The target is a bacterial head-tail adaptor protein: MALAAGTLRETVLIEQQQETRNALGETTVAWVPFATRRASVESISYQEQERRKQIGGTGTFVVRCRFVDGITGKMRVKWSSRSDRLLYIASVVERGHRDEHELTCDEKAT

The starting binder is a 114-residue nanobody (VHH): QVQLQESGGGLVQAGGSLRLSCAASGSDFSDDAMGWYRQAPGKQREFVAISWLGSTHYAGSVKGRFTISRDNAKNTVYLQMNSLEPEDTAVYYCNVRYNDKYYWGQGTQVTVSA

Computed backbone of the complex, before any changes:
Amino acid sequence: MALAAGTLRETVLIEQQQETRNALGETTVAWVPFATRRASVESISYQEQERRKQIGGTGTFVVRCRFVDGITGKMRVKWSSRSDRLLYIASVVERGHRDEHELTCDEKAT
Amino acid sequence: QVQLQESGGGLVQAGGSLRLSCAASGSDFSDDAMGWYRQAPGKQREFVAISWLGSTHYAGSVKGRFTISRDNAKNTVYLQMNSLEPEDTAVYYCNVRYNDKYYWGQGTQVTVSA
């Protein structure tokens, strides 16, 4: 289904990891901006969450936004309009022909 | 054509403050993300702060010390830098993300002496 204008009520910052090394040679990770988007954020029902577990899947939220070139499952969504809650991307689905992305996310990184 | 001009850099003692400004031209950027990045010698350019649609985001290393703000009527973004440390020494770049492309200013040097 194509995104209706009124459904993109949230603001999100899509972040990617940038690795750096400290003076001891240890790898450290910082989350840096990748893209900003207006989006819809919807929770996945408990029944659907259980169904996904049975087939090896995951996800507690679905984020929909306009196409984001280069987005990957290693990124996360900072839900800026909702107290900067962090949603970690589990899957990326492109809808249409470079029109929209549908991101299945988990709120717990671990 | 999108143009960005930074100002406000300089030499400051550790613990001091500076305020950077970046004037943008070529469009109305009120709905676009604007921000600050920095690059120290021998290091990659790193994110400092971004402002978009009333939301602000900061790198962990500057959170609590730096404040980004903007004046959309003047097409200008600011970075108030407090409690400066020698490790904040870098060239600071303003940017805007417009039509899914990043545009950069020329940079302004900030040097923090011990």

The site lies mainly on the target's strands, around T11, L13, V32 to R38 and K78, with S80 in an adjoining loop. The starting binder meets it with framework residue F47, CDR2 residues I50, W52, L53 and H57, and CDR3 residues R97 and D100. Numbering is sequential along each chain and follows no antibody scheme. No binder here has been made or tested; all structures and binding outcomes are computed.

Trial 1 makes the mutation I50→L in binder CDR2, where isoleucine rests against target P33. The change is predicted to enhance affinity greatly and is carried forward. Leucine keeps the P33 contact and also reaches target L13. Moving the branch one carbon farther from the backbone probably fits this nonpolar patch better.

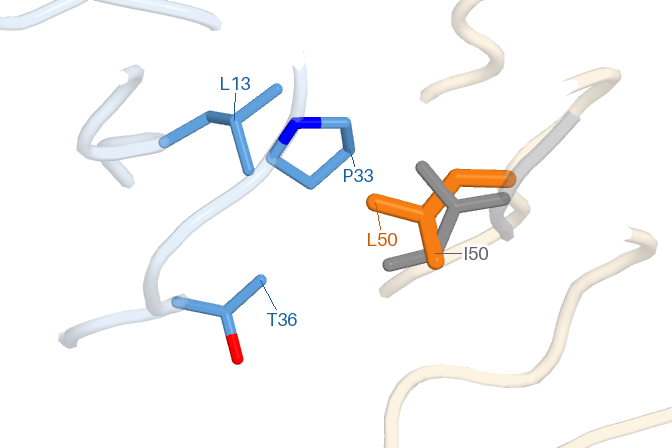
I50→L, with the old side chain in gray, the new one in orange, and target L13, P33 and T36 in blue. In every panel, a dashed line is a polar contact in that particular model; the text follows the consensus of the predictions, so the two can differ.

Trial 2 combines D100→G and Y102→F in CDR3. Binder D100 forms a salt bridge with target R37, while Y102 grazes target P33 and F34. Relative to the best design so far, predicted binding deteriorates sharply. The variant cannot be placed reliably on the target. Glycine cannot form the salt bridge, a plausible cause, although this trial does not separate the mutations.

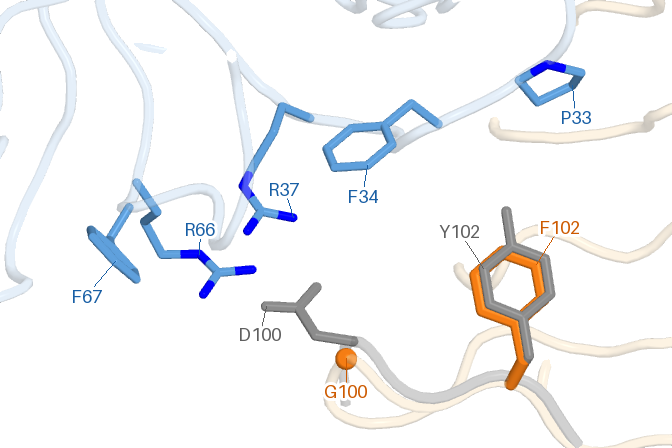
D100→G and Y102→F, laid onto the earlier design's pose, near target P33, F34, R37 and R66.

Trial 3 introduces R97→H in CDR3, where arginine hydrogen-bonds to the backbone of target F34 and lies against target A35. The mutation has a roughly neutral influence on predicted binding and is not kept. Histidine only brushes target A35 and T36, which suggests that the arginine's hydrogen bond contributes little.

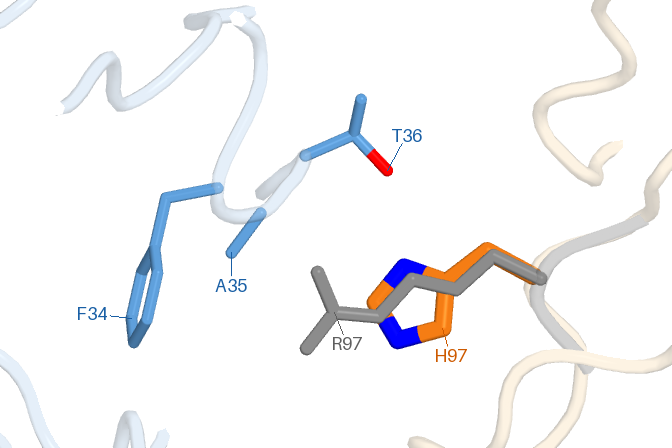
R97→H beside target F34, A35 and T36.

Trial 4 makes D100→S alone, replacing the binder's salt-bridge partner for target R37. The computed verdict on binding is strongly detrimental. No dependable bound structure emerges. Serine is polar but uncharged, so the negative charge appears to be what matters beside this arginine.

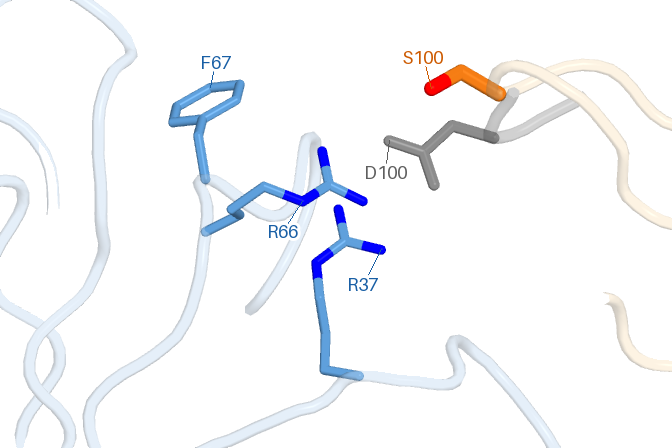
D100→S, laid onto the earlier design's pose, near target R37, R66 and F67.

Trial 5 pairs L53→Y with D100→P. Binder L53 lightly touches target T11 and R38, and D100 pairs with target R37. In this variant, predicted binding is much weaker than in the best design so far. Its contacts are uncertain. Proline removes the charge and constrains the backbone, which could account for the loss without any effect from the tyrosine.

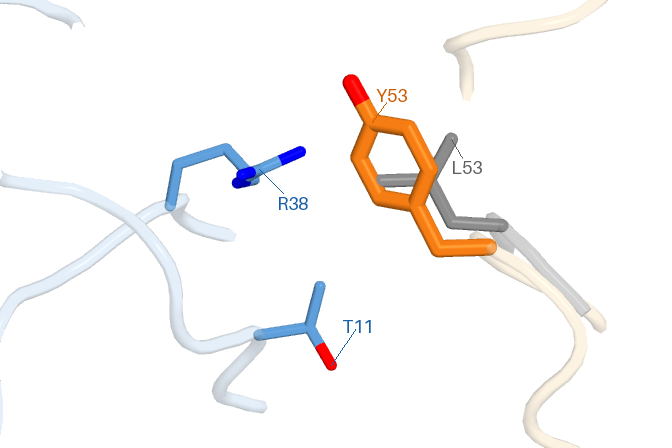
L53→Y beside target T11 and R38.

Trial 6 combines W52→F and S55→Y in CDR2. The tryptophan lies against target T11, T36 and R37, while the serine just reaches target S80. Put simply, the pair is predicted to make the binder stick more tightly, and both mutations are carried forward.

Binder F52 keeps the tryptophan's partners, and Y55 covers target T11, S80 and S81. Binder A33 now meets target T36, and L53 settles against target T11 and R38, although binder H57 loses a hydrogen bond to target K78. The smaller ring at 52 may let its neighbors approach while the tyrosine buries more surface, but this trial cannot apportion the gain.

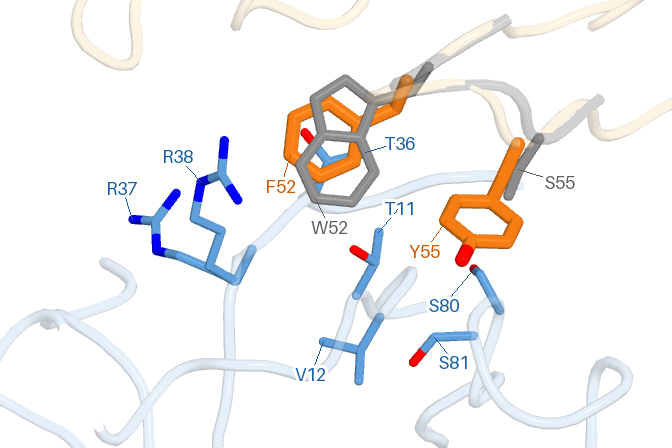
W52→F and S55→Y with target T11, T36, R37, R38, S80 and S81.

Trial 7 makes F52→L and L53→M. The phenylalanine contacts target T11, T36 and R37, and the original leucine contacts target T11 and R38. Together the mutations are predicted to reduce affinity greatly. The binding geometry is unresolved. Both replacements are hydrophobic, so side-chain shape probably matters at one or both positions.

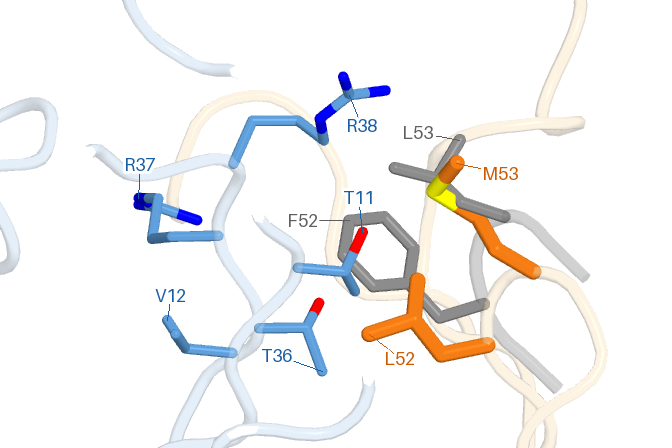
F52→L and L53→M with target T11, T36, R37 and R38.

Trial 8 combines L53→I and H57→L. Binder L53 sits against target T11 and R38, while H57 touches target L13 and K78 and hydrogen-bonds to target S80. Against the best design so far, modelled binding falls steeply, and no reliable complex is obtained. Leucine cannot supply the histidine's hydrogen bond, and isoleucine branches closer to the backbone; either could contribute.

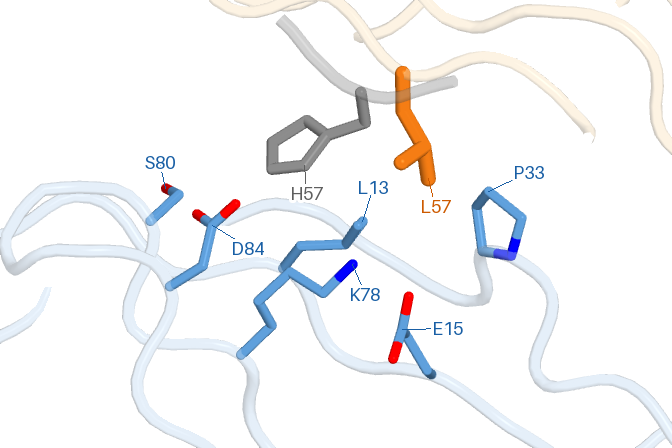
H57→L among target L13, K78, S80 and D84.

Trial 9 introduces Y55→V, where the binder's tyrosine spans target T11, S80 and S81. The mutation strongly disfavors predicted binding. The variant has no well-defined position on the target. Valine is probably too short to cover the surface that the ring reaches.

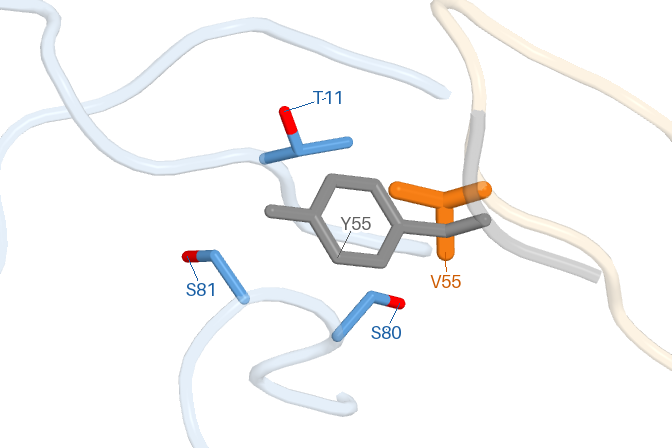
Y55→V beside target T11, S80 and S81.

Trial 10 makes Y55→D, replacing the same ring over target T11, S80 and S81. The change is computed to be highly detrimental to binding, and no new contacts can be trusted. Aspartate could in principle accept hydrogen bonds from these hydroxyl groups, but it offers little packing surface and its charge is costly to bury.

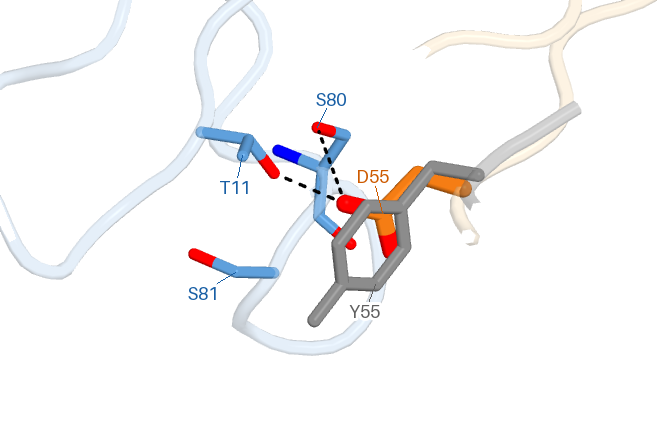
Y55→D beside target T11, S80 and S81.

Trial 11 pairs F52→R with L53→P, at binder positions that together cover target T11 and T36 to R38. Association with the target is expected to be far weaker than for the best design so far. The bound arrangement is uncertain. Arginine brings positive charge toward target R37 and R38, and proline may distort CDR2, but their effects are not separated.

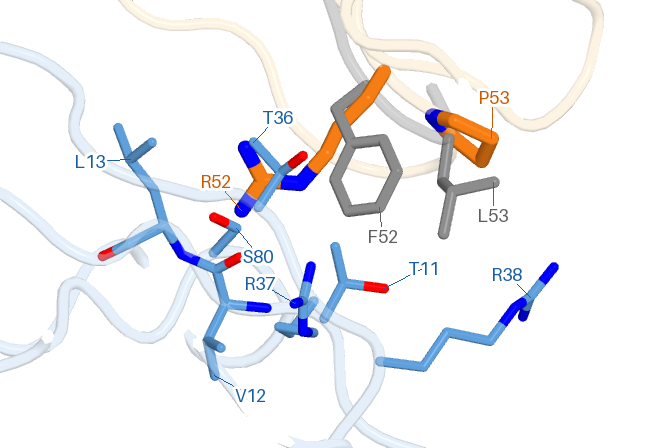
F52→R and L53→P, laid onto the earlier design's pose, near target T11, T36, R37 and R38.

Trial 12 combines Y55→F and H57→F. The tyrosine lies on target T11, S80 and S81; the histidine touches target L13 and K78 and hydrogen-bonds to S80. In short, the binder is predicted to stick much less tightly.

Both new rings retain their predecessors' neighbors, but the hydrogen bond to target S80 disappears. Binder L50 also loses contact with target L13, and binder L53 with target T11. Aromatic bulk alone seems insufficient, and the tyrosine hydroxyl, the histidine nitrogens or both probably help seat CDR2.

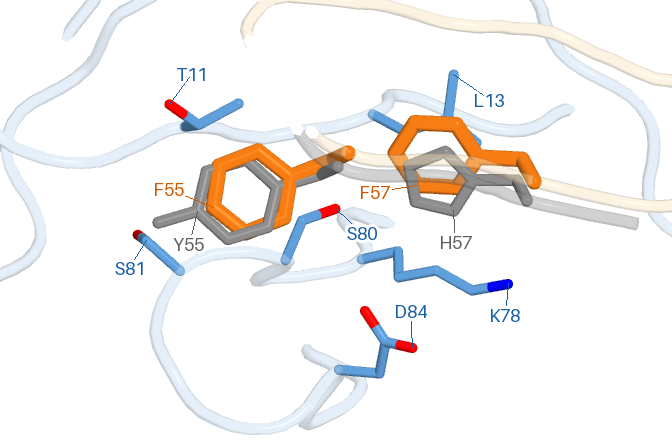
Y55→F and H57→F with target T11, L13, K78, S80 and S81.

Trial 13 makes L53→I and D100→L. Binder L53 contacts target T11 and R38, and D100 by now forms salt bridges with target R37 and R66. The combination is predicted to lower affinity greatly and yields no credible docked structure. A nonpolar residue facing these arginines is a likely liability, consistent with D100→S, though the isoleucine may also contribute.

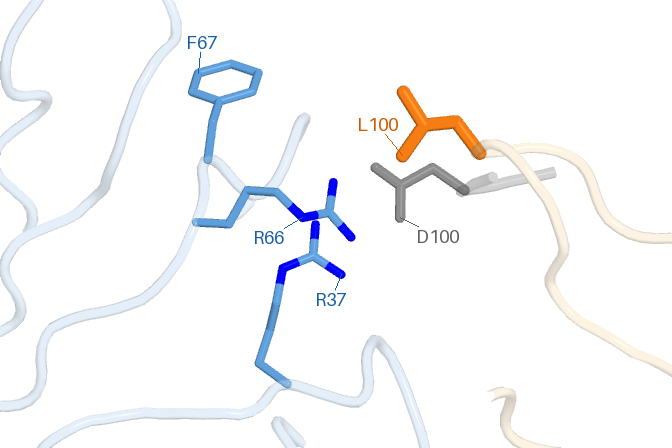
D100→L, laid onto the earlier design's pose, near target R37, R66 and F67.

Trial 14 introduces Y55→N at the binder's contact with target T11, S80 and S81. Compared with the best design so far, predicted binding worsens greatly, and the variant's placement is unclear. Asparagine is neutral, so charge alone is unlikely to explain the aspartate result. With valine, these replacements point to a need for the ring's size and reach.

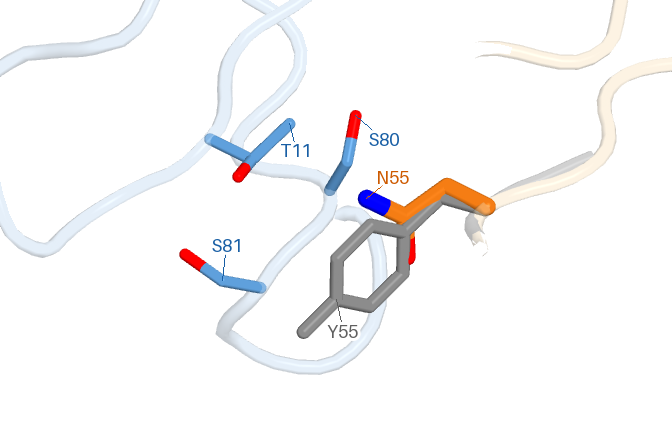
Y55→N, laid onto the earlier design's pose, near target T11, S80 and S81.

Trial 15 makes A33→L in CDR1, where the alanine's methyl group meets target T36. The mutation weighs heavily against modelled binding. No trustworthy interface results. Alanine already spans the gap to the threonine, so leucine probably crowds it.

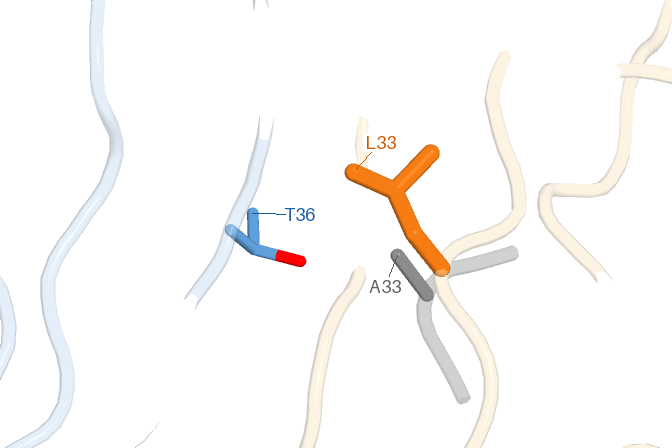
A33→L beside target T36.

Trial 16 combines D31→E in CDR1 with L50→Y in CDR2. The aspartate forms a salt bridge with target R38, and the leucine touches target L13 and P33. The predicted effect on binding is severely detrimental, with no settled binding mode. Glutamate keeps the charge but extends its reach, and tyrosine may overfill the leucine's space; either or both could be responsible.

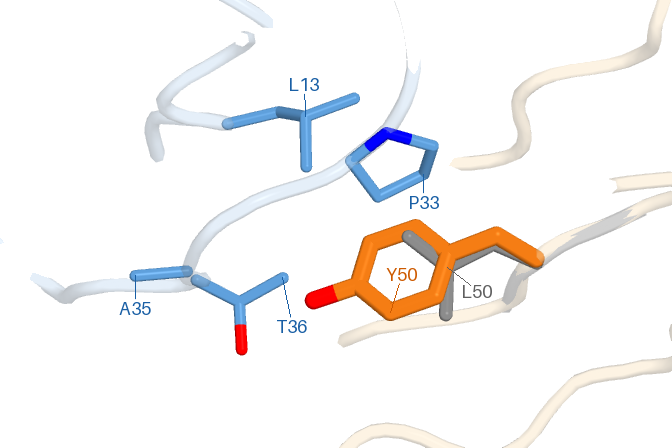
L50→Y, laid onto the earlier design's pose, near target L13, P33, A35 and T36.

Trial 17 makes F52→W, restoring the starting residue where phenylalanine contacts target T11, T36 and R37. Predicted binding is weaker than in the best design so far. Tryptophan keeps those partners, but binder A33 loses target T36, and binder L53 loses target T11 and R38. Because binder Y55 is retained, this isolates a benefit of phenylalanine, whose smaller ring probably lets neighboring residues close onto the target.

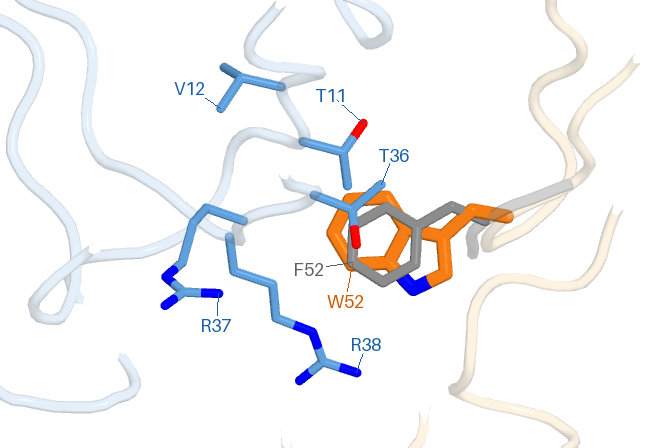
F52→W with target T11, T36, R37 and R38.

Trial 18 introduces Y102→V in CDR3, where tyrosine only skims target F34. The binder is predicted to hold the target more tightly, and the mutation is carried forward.

Valine itself makes no persistent target contact. In the binder's framework, Q44 now rests against target Q18, and the backbone of R45 hydrogen-bonds to the same residue. Binder L50 gains target T36 and loses target L13. The smaller side chain may allow the binder to shift slightly, but contacts at position 102 do not explain the gain.

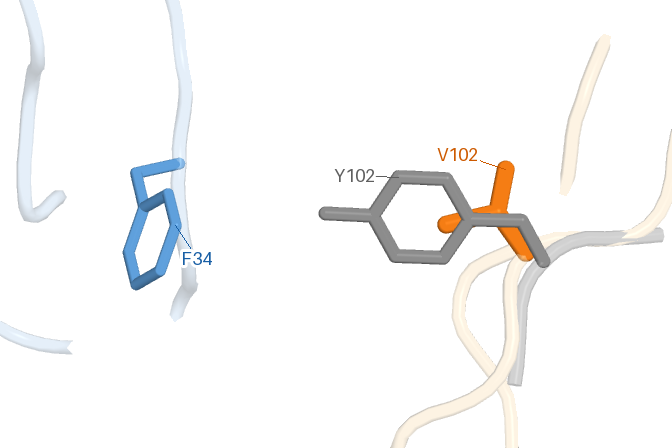
Y102→V near target F34.

Trial 19 makes F52→L alone, replacing the binder's ring against target T11, T36 and R37. The change is predicted to reduce affinity greatly, and the complex cannot be modelled with confidence. Taken with the tryptophan result, this suggests that the position needs a flat aromatic face of moderate size.

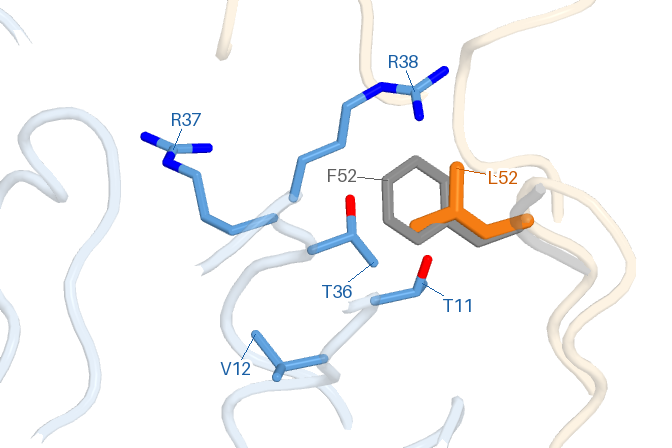
F52→L, laid onto the earlier design's pose, near target T11, T36, R37 and R38.

The best design overall comes from trial 18 and carries I50→L, W52→F, S55→Y and Y102→V. It is predicted to bind far better than the starting nanobody, and its interface is modelled with confidence.

Its sequence is: QVQLQESGGGLVQAGGSLRLSCAASGSDFSDDAMGWYRQAPGKQREFVALSFLGYTHYAGSVKGRFTISRDNAKNTVYLQMNSLEPEDTAVYYCNVRYNDKVYWGQGTQVTVSA

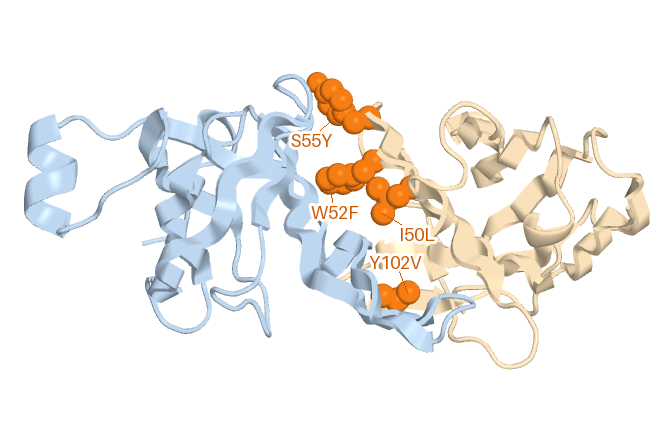
The whole final complex, with the target in pale blue, the binder in pale orange, and side chains that differ from the start as orange spheres.

The predictions favor a binder whose CDR2 fits closely over the target's strands and adjoining loop. They prefer leucine at binder position 50 against target P33, and phenylalanine at 52 over target T11, T36 and R37, with a small alanine at 33 beside target T36. Near target S80 they favor rings with polar groups: tyrosine at 55, and histidine at 57, which hydrogen-bonds to target K78 and S80 in the final model. Binder L53, H57 and D31 are changed only alongside other residues, so their individual importance is less certain.

Around this core, the predictions favor negative charge facing the target's arginines, most clearly binder D100 against R37 and R66, with binder D31 pairing with target R38. Binder F47 covers target V32 and P33 but is never varied, and binder R97 tolerates histidine. Valine is preferred to tyrosine at binder position 102, where it accompanies new framework contacts with target Q18. For predicted affinity, the changes to avoid are removing the charge at 100, placing a short side chain at 55, replacing the ring at 52 with a larger or nonaromatic group, adding bulk at 33, and stripping the polar groups from 55 and 57 together.